A phenylalanine sits in a loop beside an exposed strand edge on the target, a baseplate protein J-like domain-containing protein from Deinococcus. A 73-residue minibinder pairs its fourth strand with that edge and lays its helix nearby. Every structure and binding verdict here is computed, and none has been measured.

Target sequence: MQPGQVSMVILPLIAVPPGRIAPDQLTLSAELRASVQAHLDERRLVGTTLEVRAPQLFWVSVSALIRVPPGSSRGLKADVRRAAEALLYRYLNPHTGGSAGTGWPFGRTLHLSELYSLLRTVPGGDFVEDVQVFLTEPGQQDLRQPVSTQLLLPPQGVVVSDLHTVRVE

Starting binder: MKRPKIRLTKSNGRSIFISIINIDEIYVEAKMSFYNKKGKPLGAVRILIARKDFPILLALLAEQGYTIEEIEN

A model of the two together, with the target as the first chain:
């Protein structure tokens, strides 16, 4: 009951525009770490400490093909692509993502099948094909790793959108 | 499924708002929002903490002078 130390993982909640988050916007800076500690442990108590840790970020790129009905206009195809990409960026996001829309939960597995279900909701699309998921490192596209059926996260892990590519045909 | 909210208020006017996002057998995930003495938001974080440690976190805050109030939606 008295470990003398409490450890927690902290993910900053920042107001960002819709879409892709820059990698440095999620880094737990020394300034932010100090600010959090100042609010949570303003006066150090003997035998009690609070340790703050950063989350582990899993940068994900999705590639997918959405088929539209024959005869669909170029405008419809553009709307479908834009809506699909917006859904991916919102869903795979530490602030807005996950099924509850409150941010990708810590440690929550990403299943390839849930992306098919998500993309199927895009208005104007007929069906979804060729969903591919890659684990990436921002700025190092040569190092991307394909994900087959699911991406397992450690308890401190969260998903973040890297670049997504949706084609509409 | 219950989603309790916890308000912690210090005599100097600072406050912390904790909203539980998820609880499993091992971990608590929550949102913590920080406010200055004028009630102005200073920012928020999502946290992950061992389930056994969450009451200890609340006790640490109480020792620092926060009054803890559970709020229902």
């Amino acid at each position: 009951m008295q470990p003398g130390q409490v450890s927690m993982v902290i993910l900053p909640l920042i107001a960002v525009p819709p879409g892709r988050i820059a990698p440095d916007q999620l880094t737990l800076s020394a300034e932010l770490r100090a600010s959090v500690q100042a609010h949570l442990d303003e006066r150090r108590l003997v035998g009690t400490t609070l340790e703050v840790r950063a989350p582990q970020l899993f940068w994900v790129s999705v590639s997918a093909l959405i088929r539209v009905p024959p005869g669909s206009s170029r405008g419809l195809k553009a709307d479908v692509r834009r809506a699909a990409e917006a859904l991916l960026y919102r869903y795979l996001n530490p602030h807005t993502g996950g099924s509850a829309g409150t941010g990708w939960p810590f440690g929550r597995t990403l299943h390839l099948s849930e992306l098919y279900s998500l993309l199927r909701t895009v208005p104007g699309g007929d069906f979804v094909e060729d969903v591919q998921v890659f684990l990436t490192e921002p700025g190092q596209q040569d190092l991307r790793q394909p994900v087959s059926t699911q991406l397992l996260l450690p308890p401190q892990g969260v998903v973040v959108s890297d670049l997504h590519t949706v084609r509409v045909e | 499924m219950k989603r309790p909210k916890i308000r912690l208020t210090k005599s100097n006017g600072r406050s912390i708002f904790i909203s539980i996002i998820n609880i499993d057998e091992i971990y608590v995930e929550a949102k913590m929002s920080f406010y200055n003495k004028k009630g102005k938001p200073l920012g928020a974080v999502r946290i992950l903490i061992a389930r056994k440690d969450f009451p200890i976190l609340l006790a640490l805050l109480a020792e620092q002078g926060y009054t803890i109030e559970e709020i229902e939606n």

Changes are always in the binder, and the residues they contact are the target's. Each step is compared with the template, the best design so far.

## Step 1: F34→L

Binder F34, in the third strand, rests against target H39 and L40. If F34→L were made, would binding suffer?

Prediction: No, it would improve, and this becomes the template. Leucine meets target S35, V36 and H39, suggesting that a smaller hydrophobic group fits this helix face better.

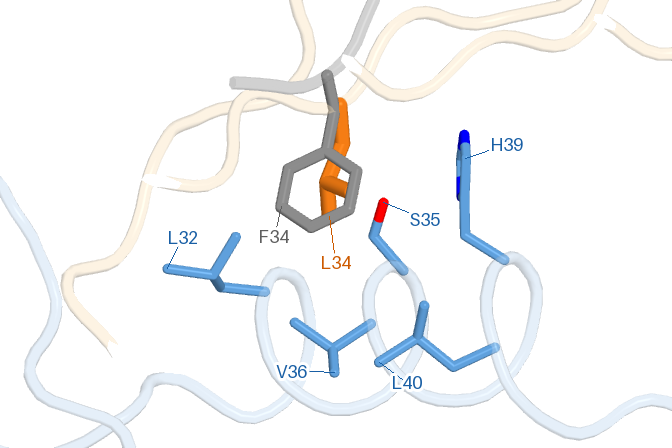
F34→L near target S35, V36, H39 and L40, with the old side chain gray, the new one orange and target residues blue. Each close-up shows one of several predicted models, with close polar atoms joined by dashes; the description keeps to bonds found in a majority of the models.

## Step 2: L34→T + I47→V

Binder L34 touches target S35, V36 and H39, and I47, in the fourth strand, touches M8. Hypothetically, would these changes make binding worse or better?

Prediction: Worse, so the template stays. Valine still reaches M8, but threonine has no stable partner, and binder R14 loses its salt bridge to target E42. Threonine may be too short and polar here.

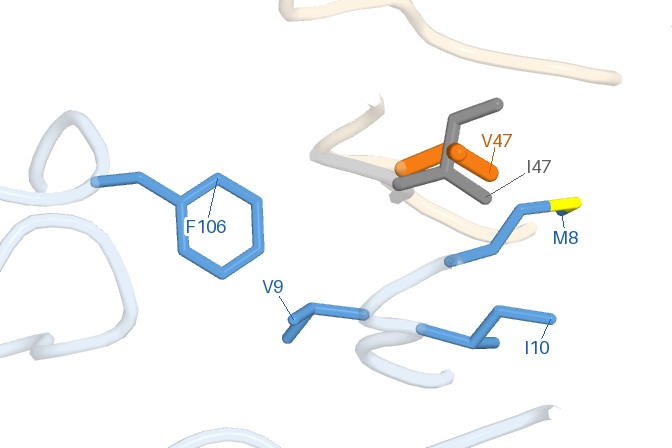
I47→V near target M8, V9 and I10.

## Step 3: M32→I + Q64→D

Binder M32, in the third strand, contacts target L40. Q64, in the helix, hydrogen-bonds to the L40 and E42 backbone and touches R43. Would this variant be a stronger or a weaker candidate?

Prediction: Neither; it seems equivalent and is set aside. Isoleucine only grazes L40, and aspartate loses those bonds and nears the like-charged E42. The contacts do not explain why this costs nothing.

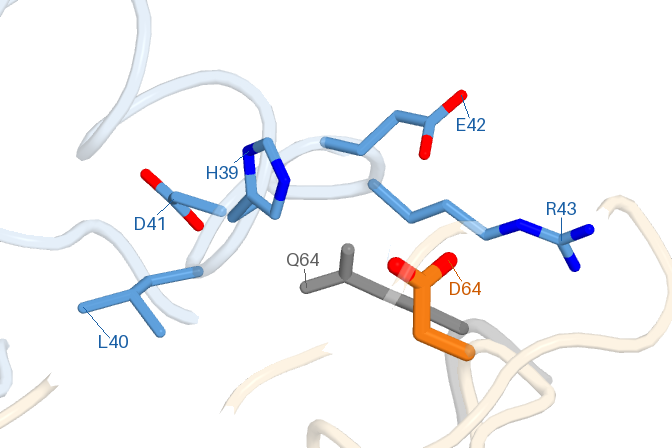
Q64→D near target L40, E42 and R43.

## Step 4: V45→F + R46→A

In the fourth strand, binder V45 touches target I10 and L32. R46 pairs with the L11 backbone, lies against L11, L13 and F106, and hydrogen-bonds to the P94 and W104 backbone. Would binding suffer with both replaced?

Prediction: No, it would improve, giving a new template. Phenylalanine spans target I10, L11, P12, L32 and V36. Alanine keeps the strand pairing but gives up L13 and the side-chain hydrogen bonds. Fuller hydrophobic packing plausibly outweighs that loss, though neither change is isolated.

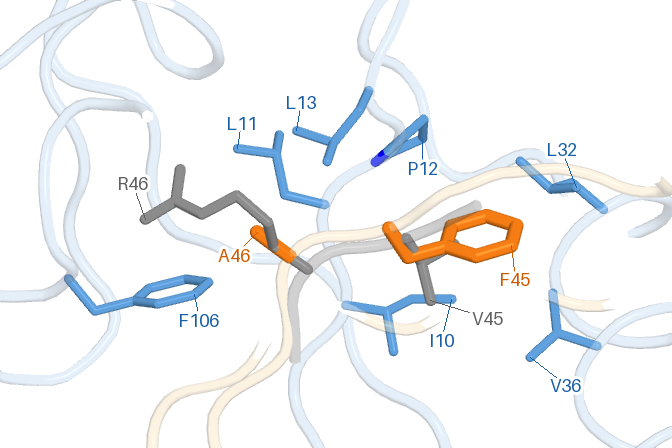
V45→F + R46→A near target I10, L11, P12, L32, V36 and F106.

## Step 5: E29→D + F45→I

Binder E29, in the third strand, touches target P105 and F106 and hydrogen-bonds to the F106 backbone. F45 covers the patch around I10. Would this pair make binding worse or better?

Prediction: Worse, and it is dropped. Aspartate loses P105 and the hydrogen bond, while isoleucine loses L11 and P12. Shorter reach at either position could be responsible.

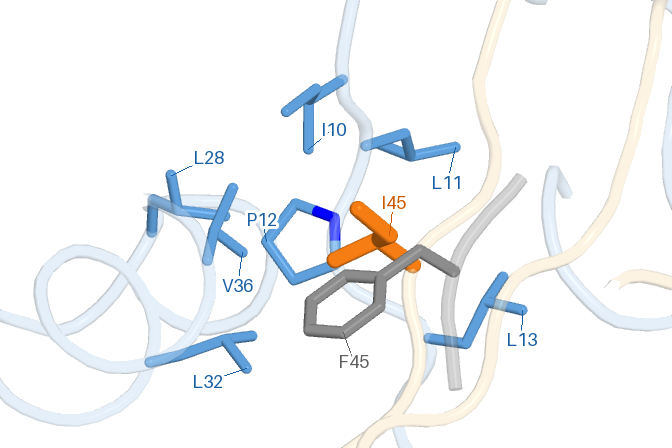
F45→I near target I10, L11, P12, L32 and V36.

## Step 6: L57→F

Binder L57, in the helix, leans on target L50. Would the L57→F variant be stronger or weaker?

Prediction: Neither, it seems, so leucine stays. The ring reaches target M8 and L40 as well as L50. There is apparently room for bulk here, but no reward for it.

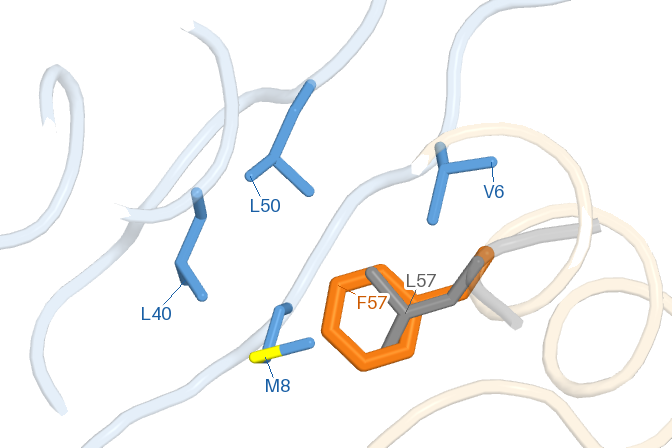
L57→F near target M8, L40 and L50.

## Step 7: K31→V + I47→F

Binder K31, in the third strand, touches target L13 and hydrogen-bonds to the T102 backbone. I47 sits against M8 and I10. If both were changed, would binding suffer?

Prediction: Yes, badly, and the template stands. Valine keeps only L13 and phenylalanine only M8, while binder F45 and A46 stop packing against target L11. The ring may crowd the paired strands, though the lost hydrogen bond could also matter.

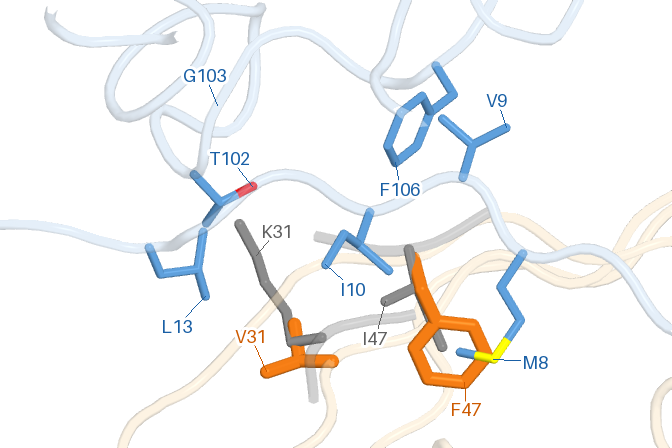
K31→V + I47→F near target M8, I10, L13 and T102.

## Step 8: R14→K + E63→Y

Binder R14, in the second strand, touches target H39 and forms a salt bridge with E42. E63, in the helix, brushes target L45. Would these changes make binding worse or better?

Prediction: Neither, and they are not kept. Lysine preserves both of arginine's interactions. Tyrosine meets target M1 and L45, probably too peripherally to help.

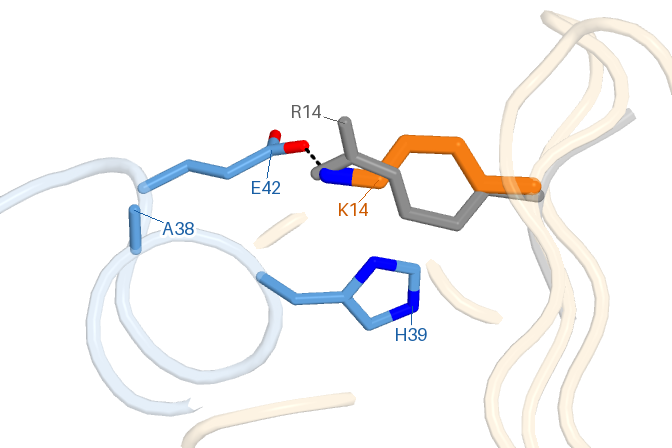
R14→K near target H39 and E42.

## Step 9: Y27→V + L61→W

Binder Y27, in the third strand, rests on target P155, and L61, in the helix, on L40. Is this variant a stronger or a weaker candidate?

Prediction: It seems equivalent, leaving the template unchanged. Tryptophan adds target M8 and a hydrogen bond to the L40 backbone, but valine leaves P155 and binder Q64 loses its bonds to the target backbone. Gains and losses may cancel.

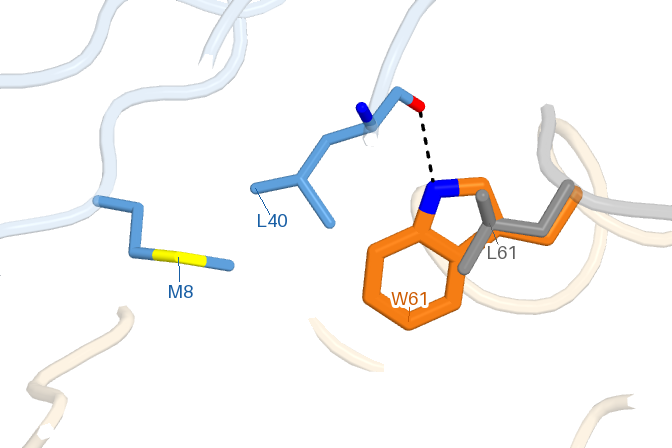
L61→W near target M8 and L40.

## Step 10: L61→I + Q64→K

Binder L61 contacts target L40, while Q64 touches D41 and hydrogen-bonds to the L40 and E42 backbone. Would binding suffer if both were replaced?

Prediction: Yes, so the pair is rejected. Lysine trades those bonds for a salt bridge with D41 and a bond to the R43 backbone, while isoleucine hardly reaches L40. The new charge pair may not make up for looser packing.

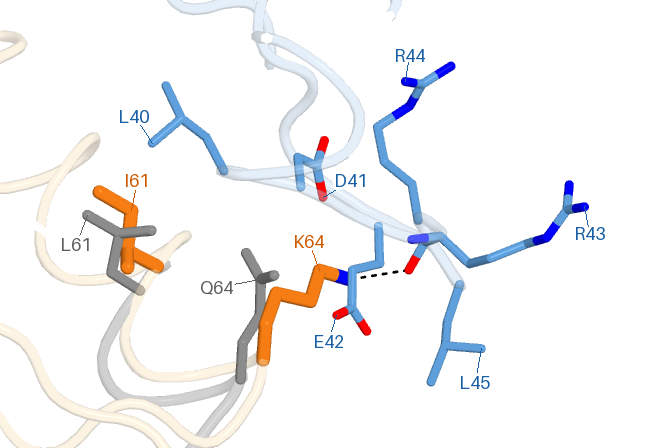
L61→I + Q64→K near target L40, D41, E42 and R43.

## Step 11: R14→E + E29→Q

Binder R14 touches target H39 and pairs with E42. E29 touches P105 and F106 and bonds to the F106 backbone. Hypothetically, would binding get worse or better?

Prediction: Neither, and the template stays. Glutamine reproduces the contacts at position 29. Glutamate at 14 keeps H39 but faces the like-charged E42, hinting that this salt bridge is dispensable.

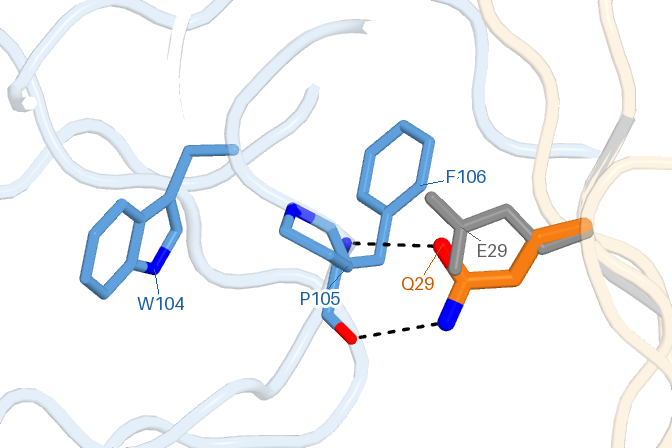
E29→Q near target P105 and F106.

## Step 12: E29→Q + Q64→D

Binder E29 again starts against target P105 and F106, and Q64 touches D41 and bonds to the L40 and E42 backbone. Would this variant be stronger or weaker?

Prediction: Stronger, it seems, and it becomes the template. Glutamine retains F106 and its hydrogen bond. Aspartate bonds to the E42 and R43 backbone despite the nearby acids D41 and E42, and binder L48 gains target V9 and Q156. A better overall fit is plausible, but each change has also appeared in a neutral pair, so neither earns sole credit.

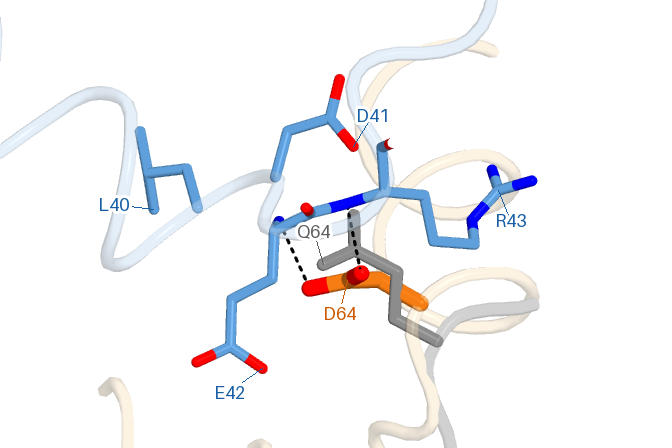
Q64→D near target L40, D41, E42 and R43.

## Step 13: A46→R + L57→F

Binder A46 pairs with the target L11 backbone and touches F106. L57 now just skims M8 and L50. If both were enlarged, would binding suffer?

Prediction: No, it would hold steady, and neither change is kept. Arginine regains L11 and L13 packing and its bonds to the P94 and W104 backbone. Phenylalanine contacts M8, L40 and L50. At 46, backbone pairing may matter more than the side chain.

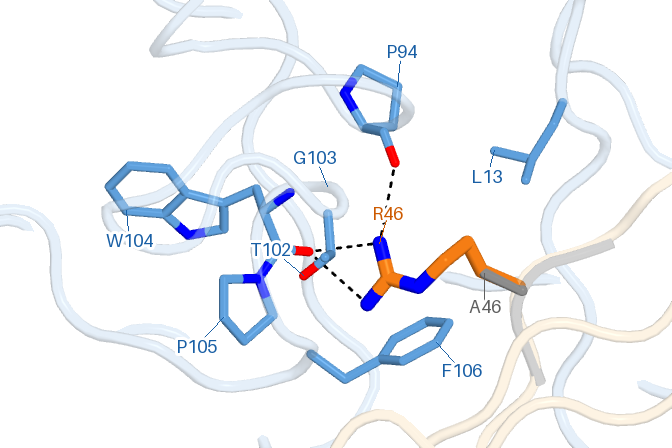
A46→R near target L13, P94, W104 and F106.

## Step 14: R14→I + L60→I

Binder R14 engages target H39 and E42, and L60, in the helix, lies against V6 and T48. Would two isoleucines make binding worse or better?

Prediction: Much worse, so the template stands. I14 has no lasting contact, and I60 shifts to target L45. Binder K10 loses its salt bridge to E42, and I16 loses H39 and L40. The binder seems to loosen along this target helix.

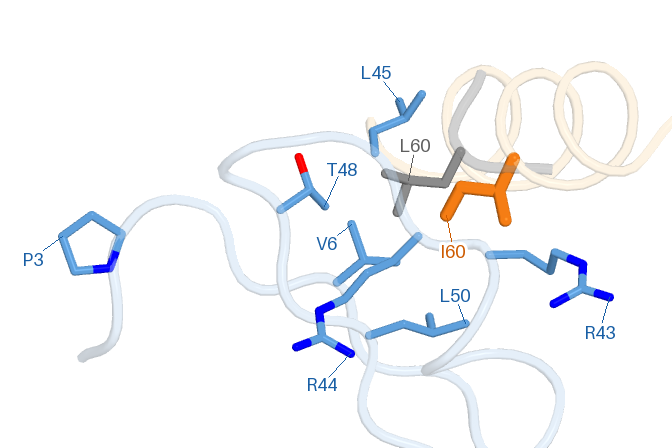
L60→I near target V6, L45 and T48.

## Step 15: Y35→A + A46→H

Binder Y35, in the third strand, glances off target H39, while A46 pairs with L11 and touches F106. Would this candidate be stronger or weaker?

Prediction: Neither, it seems, and it is set aside. A35 makes a backbone hydrogen bond to H39. Histidine keeps the pairing and adds L11 and L13 packing, again suggesting that position 46 is permissive.

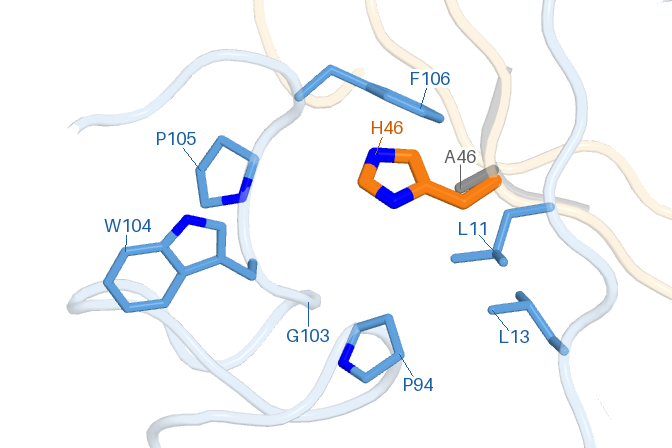
A46→H near target L11, L13 and F106.

## Step 16: A46→R + L60→I

Binder A46 meets target L11 and F106, and L60 meets V6 and T48. If these changes were made, would binding suffer?

Prediction: No, it would hold steady, and the template stays. Arginine again bonds to the P94 and W104 backbone. Isoleucine keeps V6 and T48 and adds D41. Its tolerance here casts suspicion on R14→I in step 14, though the partner change differs.

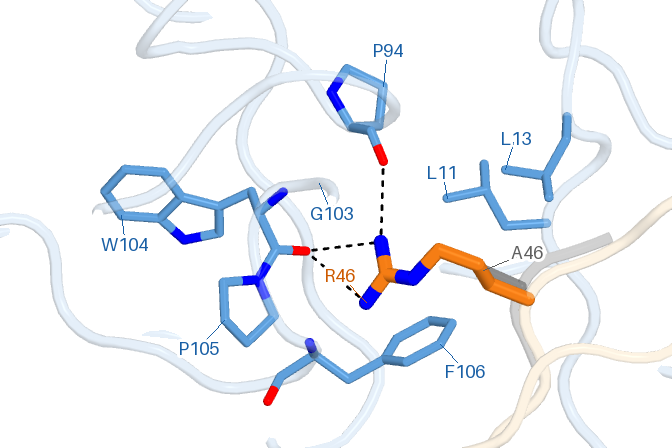
A46→R near target L13, P94, W104 and F106.

## Step 17: L34→E + F45→M

Binder L34 touches target V36 and H39, and F45 covers I10, L11, P12, L32 and V36. Would this pair make binding worse or better?

Prediction: Far worse, and it is discarded. Glutamate finds no steady partner, methionine keeps only I10, and binder K10 and R14 both lose target E42. Uncovering the hydrophobic surface around V36 is the likely cause.

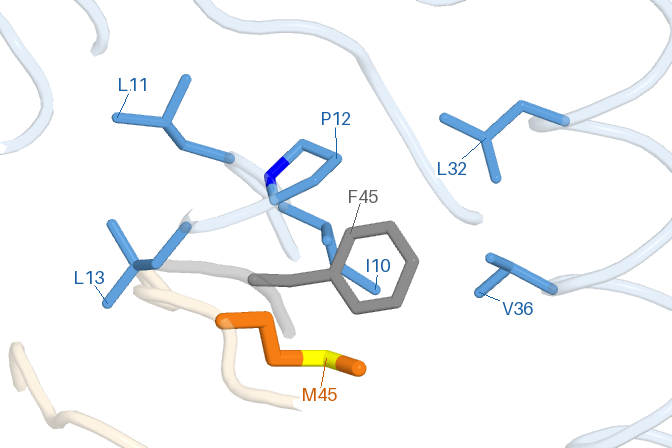
F45→M near target I10, L11, P12, L32 and V36.

## What the target wants

The best design is the template from step 12, carrying E29→Q + F34→L + V45→F + R46→A + Q64→D. It is predicted to bind far better than the start, with a confidently modelled interface.

Final binder: MKRPKIRLTKSNGRSIFISIINIDEIYVQAKMSLYNKKGKPLGAFAILIARKDFPILLALLAEDGYTIEEIEN

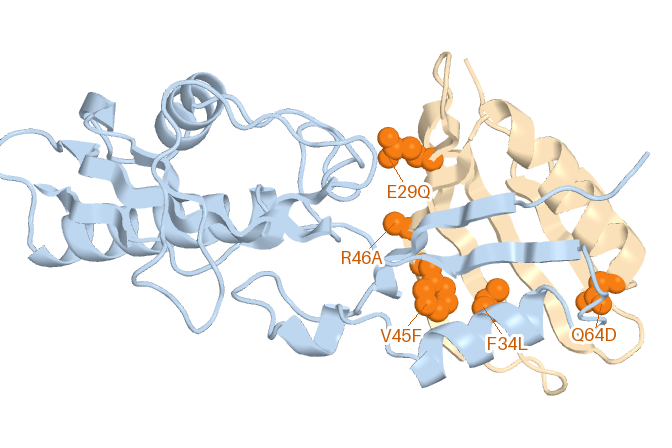
The final complex, with the target pale blue, the binder pale orange and the side chains that differ from the start as orange spheres.

The predictions favor backbone pairing of binder positions 44, 46 and 48 with target L13, L11 and V9, flanked by hydrophobic side chains. These include phenylalanine at 45 over target I10, P12, L32 and V36, isoleucine at 47 against M8 and I10, and leucine at 34 against V36 and H39. They also favor glutamine at 29, reaching the target F106 backbone, together with aspartate at 64, bonding to the E42 and R43 backbone.

Extra bulk at binder 46 or 57 brings no predicted gain. Position 14 seems to need a long polar side chain against target H39 more than a particular charge. The predictions disfavor short polar or charged residues at 34, smaller ones at 45, valine or phenylalanine at 47, and isoleucine at 14 or 61. Each of these warnings comes from paired changes, so individual blame remains an inference.